A tryptophan, the bulkiest of side chains, sits in a loop at one end of this binding site. It belongs to MoaE, a molybdenum cofactor biosynthesis protein from Actinomycetota, here paired with a 63-residue minibinder. All structures are models, and every effect on binding comes from calculation rather than experiment.

Target sequence: MPRRGDRDPAARGGDAAGMNDPVIVTGLRDGPLDVVSLIKQIWRTDCGAVVTFEGTTRSPSEGRDVERLEYEAYEERASTQLRALAEEAVERFGLGGVVAVHRIGVVPVGEPSVVVGCAAAHRGEAFEGARWLIDRIKADAAIWKKEIFAGGERWVGVDG

Starting binder: EEEEEELWGFEDAEVEVVEERRAEIPGLGWWNVLTIRLTNLDADDDNILWRVTVISKEPFRDR

Here is the predicted structure of the unmutated complex.
């Protein structure tokens, strides 16, 4: 039974290509991120731009040789948060595609721990969406990390 | 013109252009590709290297 309440997307003020069939790829991964493969999933012929932010832990320059990171997450909540934020980004910025994927578990220095990507008609929207998503993921997602180095380990940003 | 320096919103970060080129993607045509490395994007990212890749049909004015 078709619902009487379904509205014409155009009548609801929907924007062009991004609102009709957005591709959203989100979640946690317990293994290496294939950034190229993830970005290909949101690369659309009706989008003229893709912007990606790929976050990689570097060895600190302050005399501490970080060997790897270990990421932990409240997995169900973090997965829900990533998807909800990606969906919000689609609406806010008119995106045709979003990737918001975070690696958990052991991440060696030099490997990506997070990738965010946005596809849109123009690079302005794609960039603003990707930047907004990173900020929101860092602020909201239930994901945290521990640095592993010779001689010890340290939780980042957790003191209390 | 004033947008050039604020185009990417990275005034407080250390910005390094890693690569700027054109690439042909089979079936999708030619694209402009700009890859940027960012350090100190915010206080919590001082130990994270961000790699930003902008892939666009439109040319870039400046990185």
């Amino acid at each position: 039974m078709p619902r009487r309440g379904d509205r014409d997307p155009a009548a609801r003020g929907g924007d062009a290509a991004g609102m009709n069939d957005p591709v959203i790829v989100t979640g946690l991964r317990d293994g290496p991120l294939d950034v190229v493969s993830l970005i290909k999933q949101i690369w659309r012929t009706d989008c003229g731009a893709v912007v990606t932010f790929e976050g990689t832990t570097r060895s600190p320059s302050e005399g501490r040789d970080v060997e790897r990171l270990e990421y932990e997450a409240y997995e169900e909540r973090a997965s829900t948060q990533l998807r909800a934020l990606a969906e919000e980004a689609v609406e806010r910025f008119g995106l045709g595609g979003v990737v918001a994927v975070h690696r958990i578990g052991v991440v060696p220095v030099g490997e990506p721990s997070v990738v965010v990507g946005c596809a849109a008609a123009h690079r302005g929207e794609a960039f603003e969406g990707a930047r907004w998503l990173i900020d929101r993921i860092k602020a909201d997602a239930a994901i945290w990390k521990k640095e592993i180095f010779a001689g010890g380990e340290r939780w980042v940003g957790v003191d209390g | 013109e004033e947008e050039e320096e604020e185009l990417w919103g990275f005034e407080d970060a250390e910005v390094e252009v890693v690569e700027e080129r054109r690439a042909e993607i089979p079936g999708l045509g030619w694209w402009n590709v700009l890859t940027i490395r960012l350090t100190n994007l915010d206080a919590d990212d001082d130990n994270i290297l961000w790699r930003v890749t902008v892939i666009s049909k439109e040319p870039f004015r400046d990185r």

That tryptophan is the target's W43. Beyond it runs an exposed strand, target V50 to T57, which pairs with the binder's third strand through backbone hydrogen bonds. A neighbouring target helix presents R123, F127, R131, I134 and K138. Each mutant is compared with the parent sequence, meaning the best design so far.

The first mutant, I25V+T53V, leaves predicted affinity about the same. The smaller V25 still rests against target W43. Binder position 53 bonds to target T52 through its backbone, which valine offers just as threonine does. The starting design remains the parent.

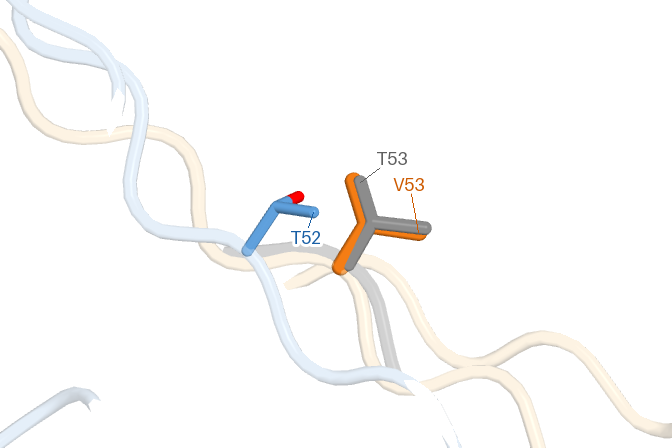
T53V beside target T52, with the old side chain gray, the new one orange and the target blue. Throughout, dashed lines are the polar contacts of just the one model drawn; only those that persist from model to model count as bonds in the text.

With I48S+K57Q, the modelled interface holds steady. Binder I48 lies against target G55, whereas serine only grazes T56 and K145, and binder D45 loses its salt bridge to target K138. Q57 preserves the backbone bond to target G48, so lysine's charge seems dispensable there.

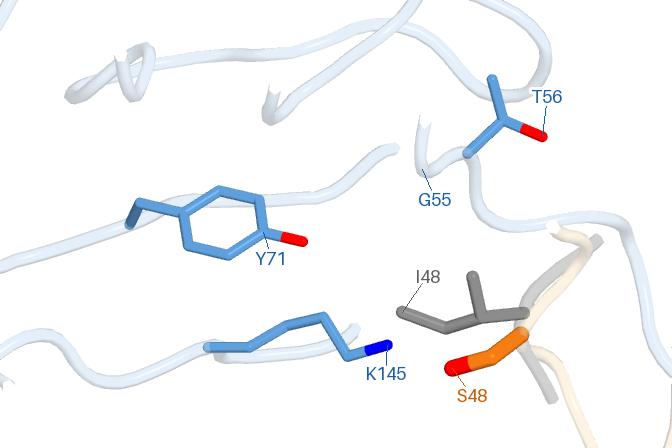
I48S with target G55, T56, Y71 and K145.

I48V+P59N also makes no real difference to predicted affinity. Valine keeps the contact with target G55. Asparagine gives up proline's backbone hydrogen bond to target R123, apparently at little cost.

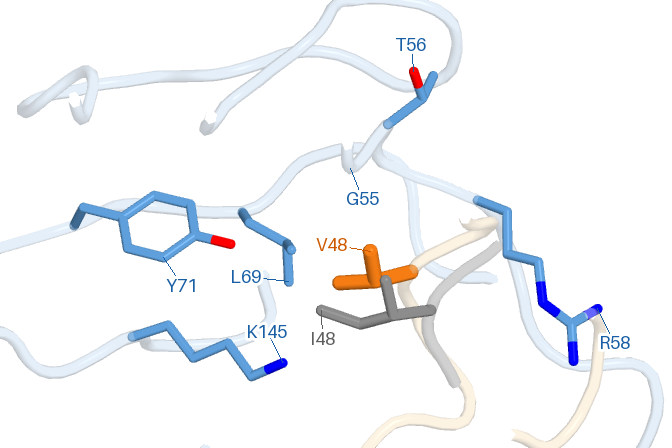
I48V with target G55, T56, Y71 and K145.

For E5K+W8F+L41F, the modelled interface is about as good as before. Binder position 5 has no lasting target contact with either charge, and F8 takes over tryptophan's place against target F127. F41 adds packing on target F53 and R131, but extra contact need not bring a net gain, and the parent stands.

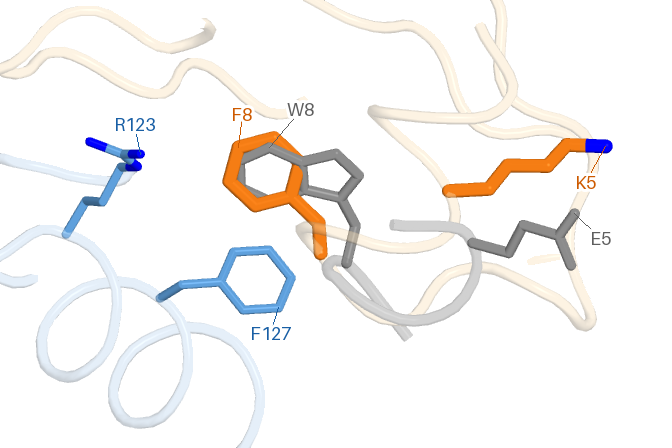
W8F and E5K, with target R123 and F127.

Predicted affinity falls with S56G+E58K. Glycine loses serine's packing against target R123, while lysine loses glutamate's salt bridge to that arginine and its hydrogen bond to target H122. A positive side chain is a poor neighbour for arginine, and glycine can loosen a strand, so either mutation could be responsible.

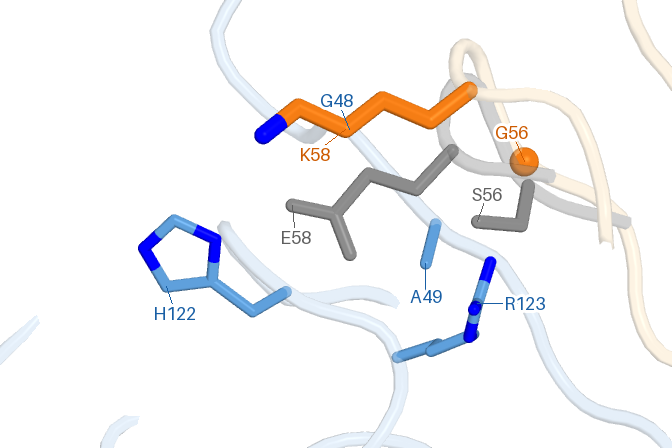
S56G and E58K near target G48, A49, H122 and R123.

In L41I+R51L, the modelled interface deteriorates. Binder position 41, already only brushing target R131, loses touch. L51 retains the backbone bond to target E54 but cannot form arginine's salt bridge with it, which is the likelier explanation.

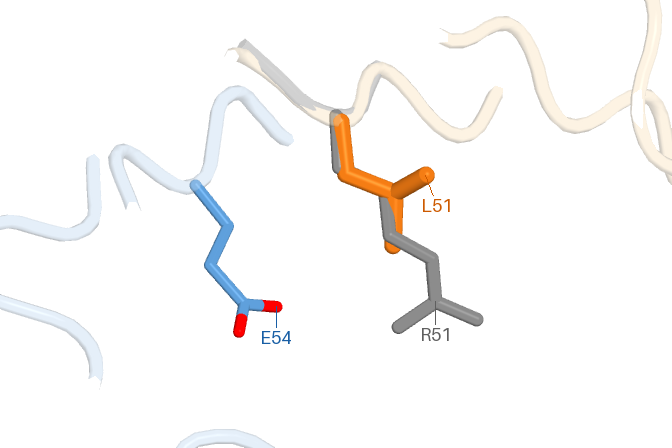
R51L next to target E54.

W50L+V54W+F60Q makes predicted affinity fall sharply. In the parent, binder W50 spreads across target F53, E54, G55, V114 and I134, whereas leucine packs only against F127. W54 trades valine's contact with target V51 for A49, and Q60 lets go of target R123. The whole binder shifts, plausibly because a large side chain has been removed from one spot and forced into another. The three effects cannot be separated.

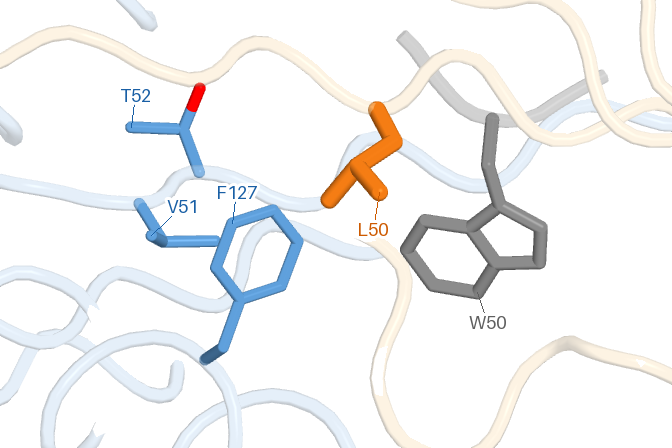
W50L, with the old binder overlaid on the new pose, and target V51, T52 and F127.

L28T+D46E has no appreciable effect on the modelled interface. Threonine largely loses leucine's packing on target W43 and T45. E46 keeps the backbone hydrogen bond to target R58 and reaches P60, but approaches the like charge of E147. Gains and losses may cancel, and the parent is still the starting design.

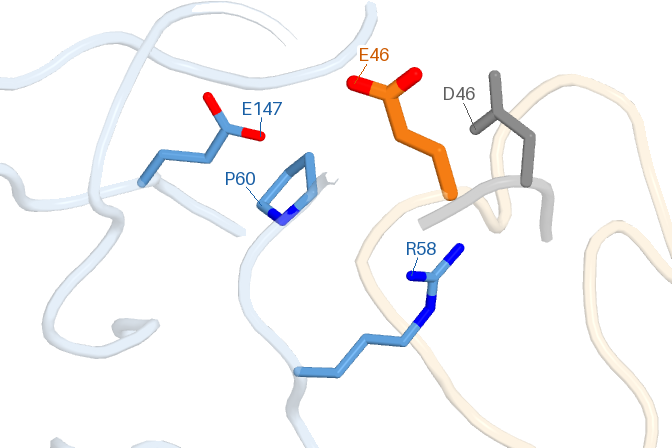
D46E with target R58, P60 and E147.

With W8F+F10L+L49V, predicted affinity rises. F8 contacts target G124 and E128 as well as F127, while L10 keeps F127 and releases F53. V49 holds the same backbone bond to target T56 and packing on R58. Elsewhere, binder L41 settles on target R131 and binder N47 on target S61, although binder G9, D45 and D46 lose polar contacts.

W8F brought no gain in its earlier combination, so the benefit may depend on its partners. Valine's preference for strands could help, but the contacts offer no clear explanation. This mutant becomes the parent sequence.

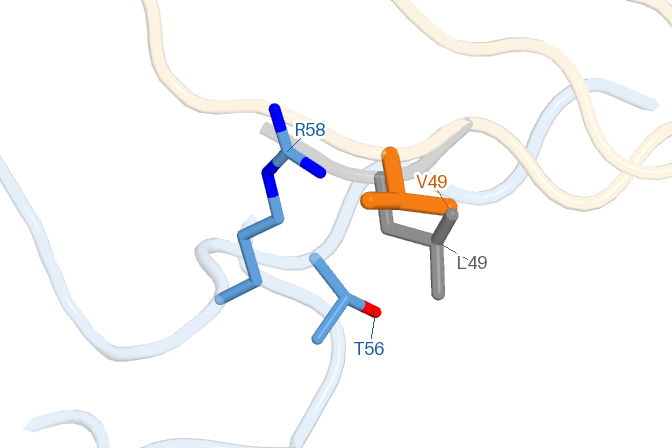
L49V beside target T56 and R58.

W31R+I48F improves the modelled interface. Arginine gives up tryptophan's packing on target W43 and G48, and binder D42 loses a salt bridge to target K138. However, where I48 only skims the target in the current parent, F48 lies across G55, T56, T57 and V114. Glycine's lack of a side chain leaves room for a flat ring, making F48 the likelier source of the gain. Both mutations are carried forward into the new parent.

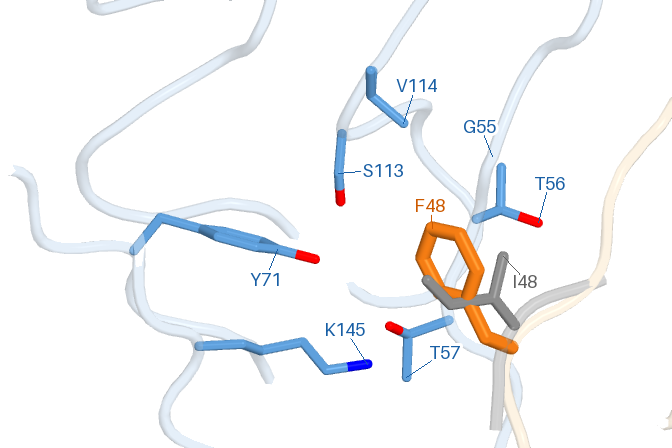
I48F with target G55, T56, T57 and V114.

D42L+D44S+N47D lowers predicted affinity. L42 adds packing on target I134, but S44 loses the salt bridge to target K138. The parent's N47 hydrogen-bonds to both the backbone of target R58 and target E147. Aspartate loses those bonds and sets a negative charge beside E147. The added hydrophobic contact seems too little to compensate.

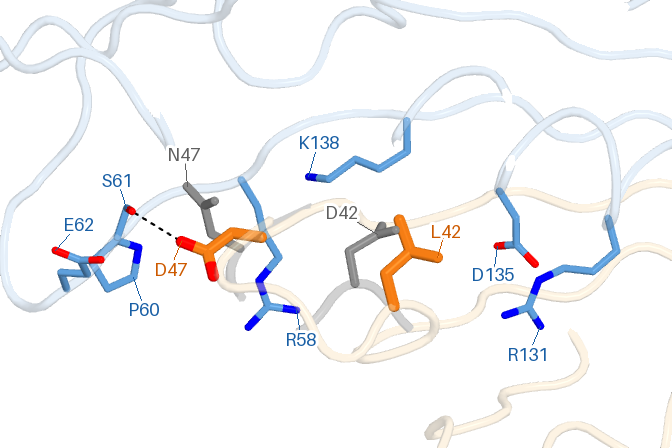
N47D and D42L, with target R58, S61, D135 and K138.

The modelled interface also deteriorates with E19D+L28F+N47D. Binder position 19 makes no stable contact, and F28 covers target W43, R44 and T45 just as leucine does. That points to D47, which keeps its backbone pairing with target R58 but replaces the hydrogen bond to E147 with likely repulsion. Asparagine's side chain can donate hydrogen bonds, and charged aspartate's cannot.

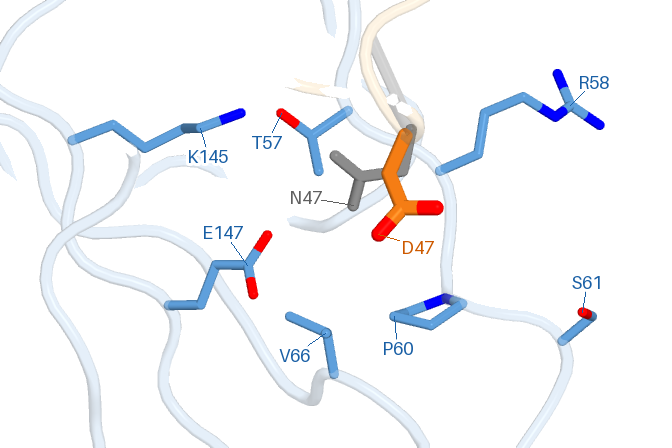
N47D among target R58, P60, S61 and E147.

For L28F+N47D+F48E, predicted affinity falls. F28 again keeps its contacts, and D47 again faces the charge of target E147. E48 abandons the ring's broad packing for a salt bridge with target K138, while binder D44 loses its own bridge to that lysine. The new charge pair does not appear to repay the losses.

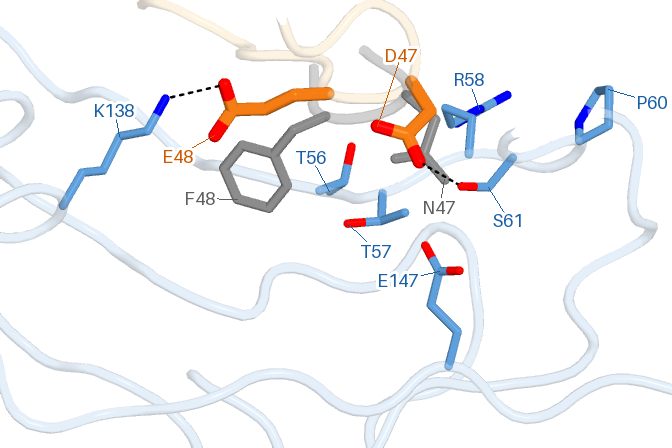
N47D and F48E, with target T56, R58, K138 and E147.

L10E+N47F+F48I yields a poorer modelled interface. Glutamate loses leucine's hydrophobic contact with target F127, and I48 packs on target G55 alone. F47 keeps the backbone pairing with target R58 and touches P60, but cannot hydrogen-bond to E147. Any of these losses could contribute.

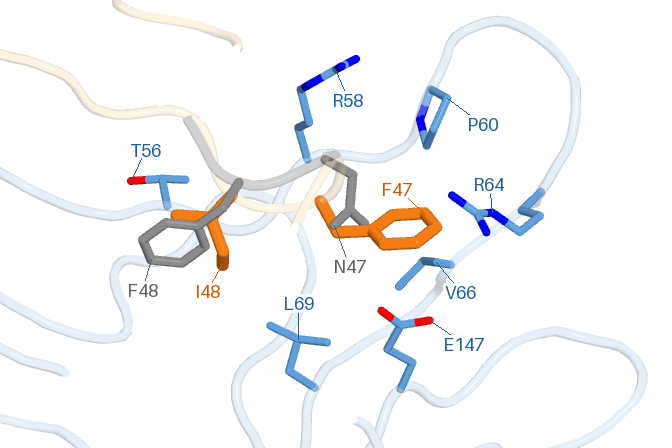
N47F and F48I, with target T56, R58, P60 and E147.

With F8Y+N47W+F60Y, predicted affinity drops. Y8 stays on target F127, but Y60 scarcely reaches target R123. W47 packs against target R64 and keeps the backbone pairing with R58, while losing asparagine's other hydrogen bonds. Acidic and aromatic replacements at binder position 47 have all accompanied a decline, suggesting that the small amide matters, although it is never changed alone.

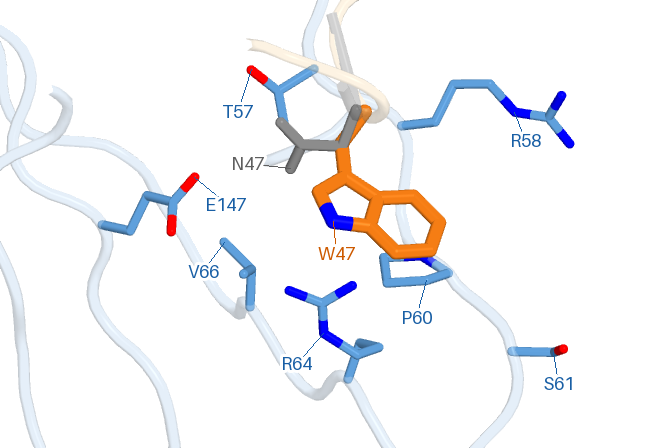
N47W with target R58, S61, R64 and E147.

L28F+K57R+E58T leaves the modelled interface essentially level, so the parent is retained. F28 matches leucine's contacts, and R57 still packs on target G48 but loses the backbone bond. T58 replaces glutamate's salt bridge to target R123 with hydrogen bonds, and binder S56 gains one to the same arginine. Neutral polar contacts can apparently stand in for the charge pair.

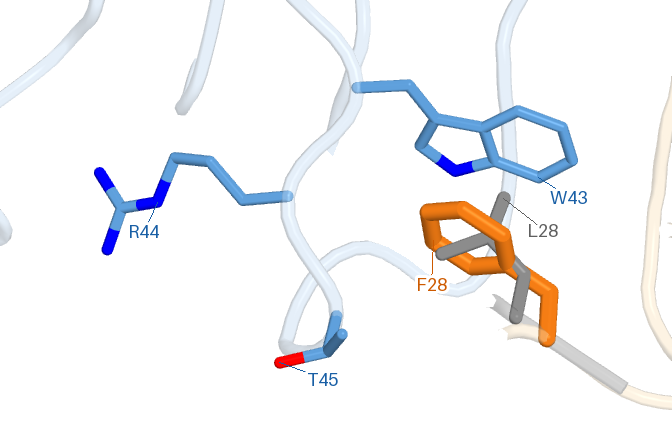
L28F against target W43, R44 and T45.

The best design overall is therefore W8F+F10L+W31R+I48F+L49V, whose predicted affinity is far above that of the start and whose interface is modelled with confidence.

Final binder: EEEEEELFGLEDAEVEVVEERRAEIPGLGWRNVLTIRLTNLDADDDNFVWRVTVISKEPFRDR

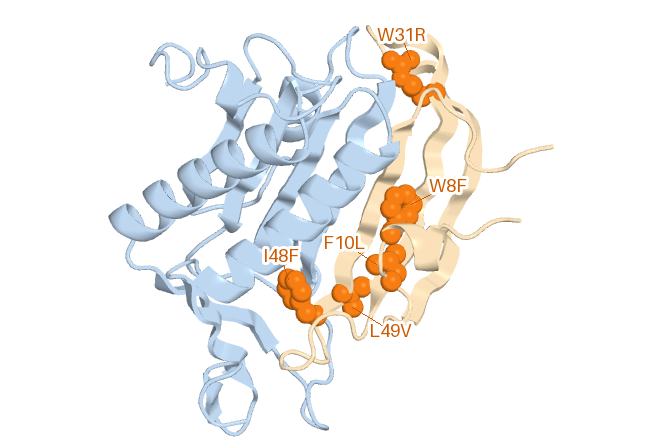
The final complex, with the target pale blue, the binder pale orange and the changed side chains as orange spheres.

The predictions favor a binder that pairs its backbone with the target's exposed strand and covers the adjacent surface with well-fitted side chains. Since mutations always come in groups, each preference is an inference. The centre appears to want an aromatic ring at binder position 48 and tryptophan at 50, over target G55 and V114, with compact valines at 49 and 54. Asparagine at binder 47 suits target R58 and E147. Arginine at binder 51 suits target E54, though the final model shows packing there rather than a salt bridge.

Around this core, the models favor hydrophobic residues at binder 8 and 10 against target F127, and an aspartate at 44 for target K138. Target R123 is well served by binder S56, F60 and a hydrogen-bond acceptor at 58. The edge near target W43 tolerates more variety. The predictions argue against an acid or a large ring at binder 47, a positive charge at 58 or glycine at 56, and most strongly against the combination that shrinks W50, enlarges V54 and removes the ring of F60.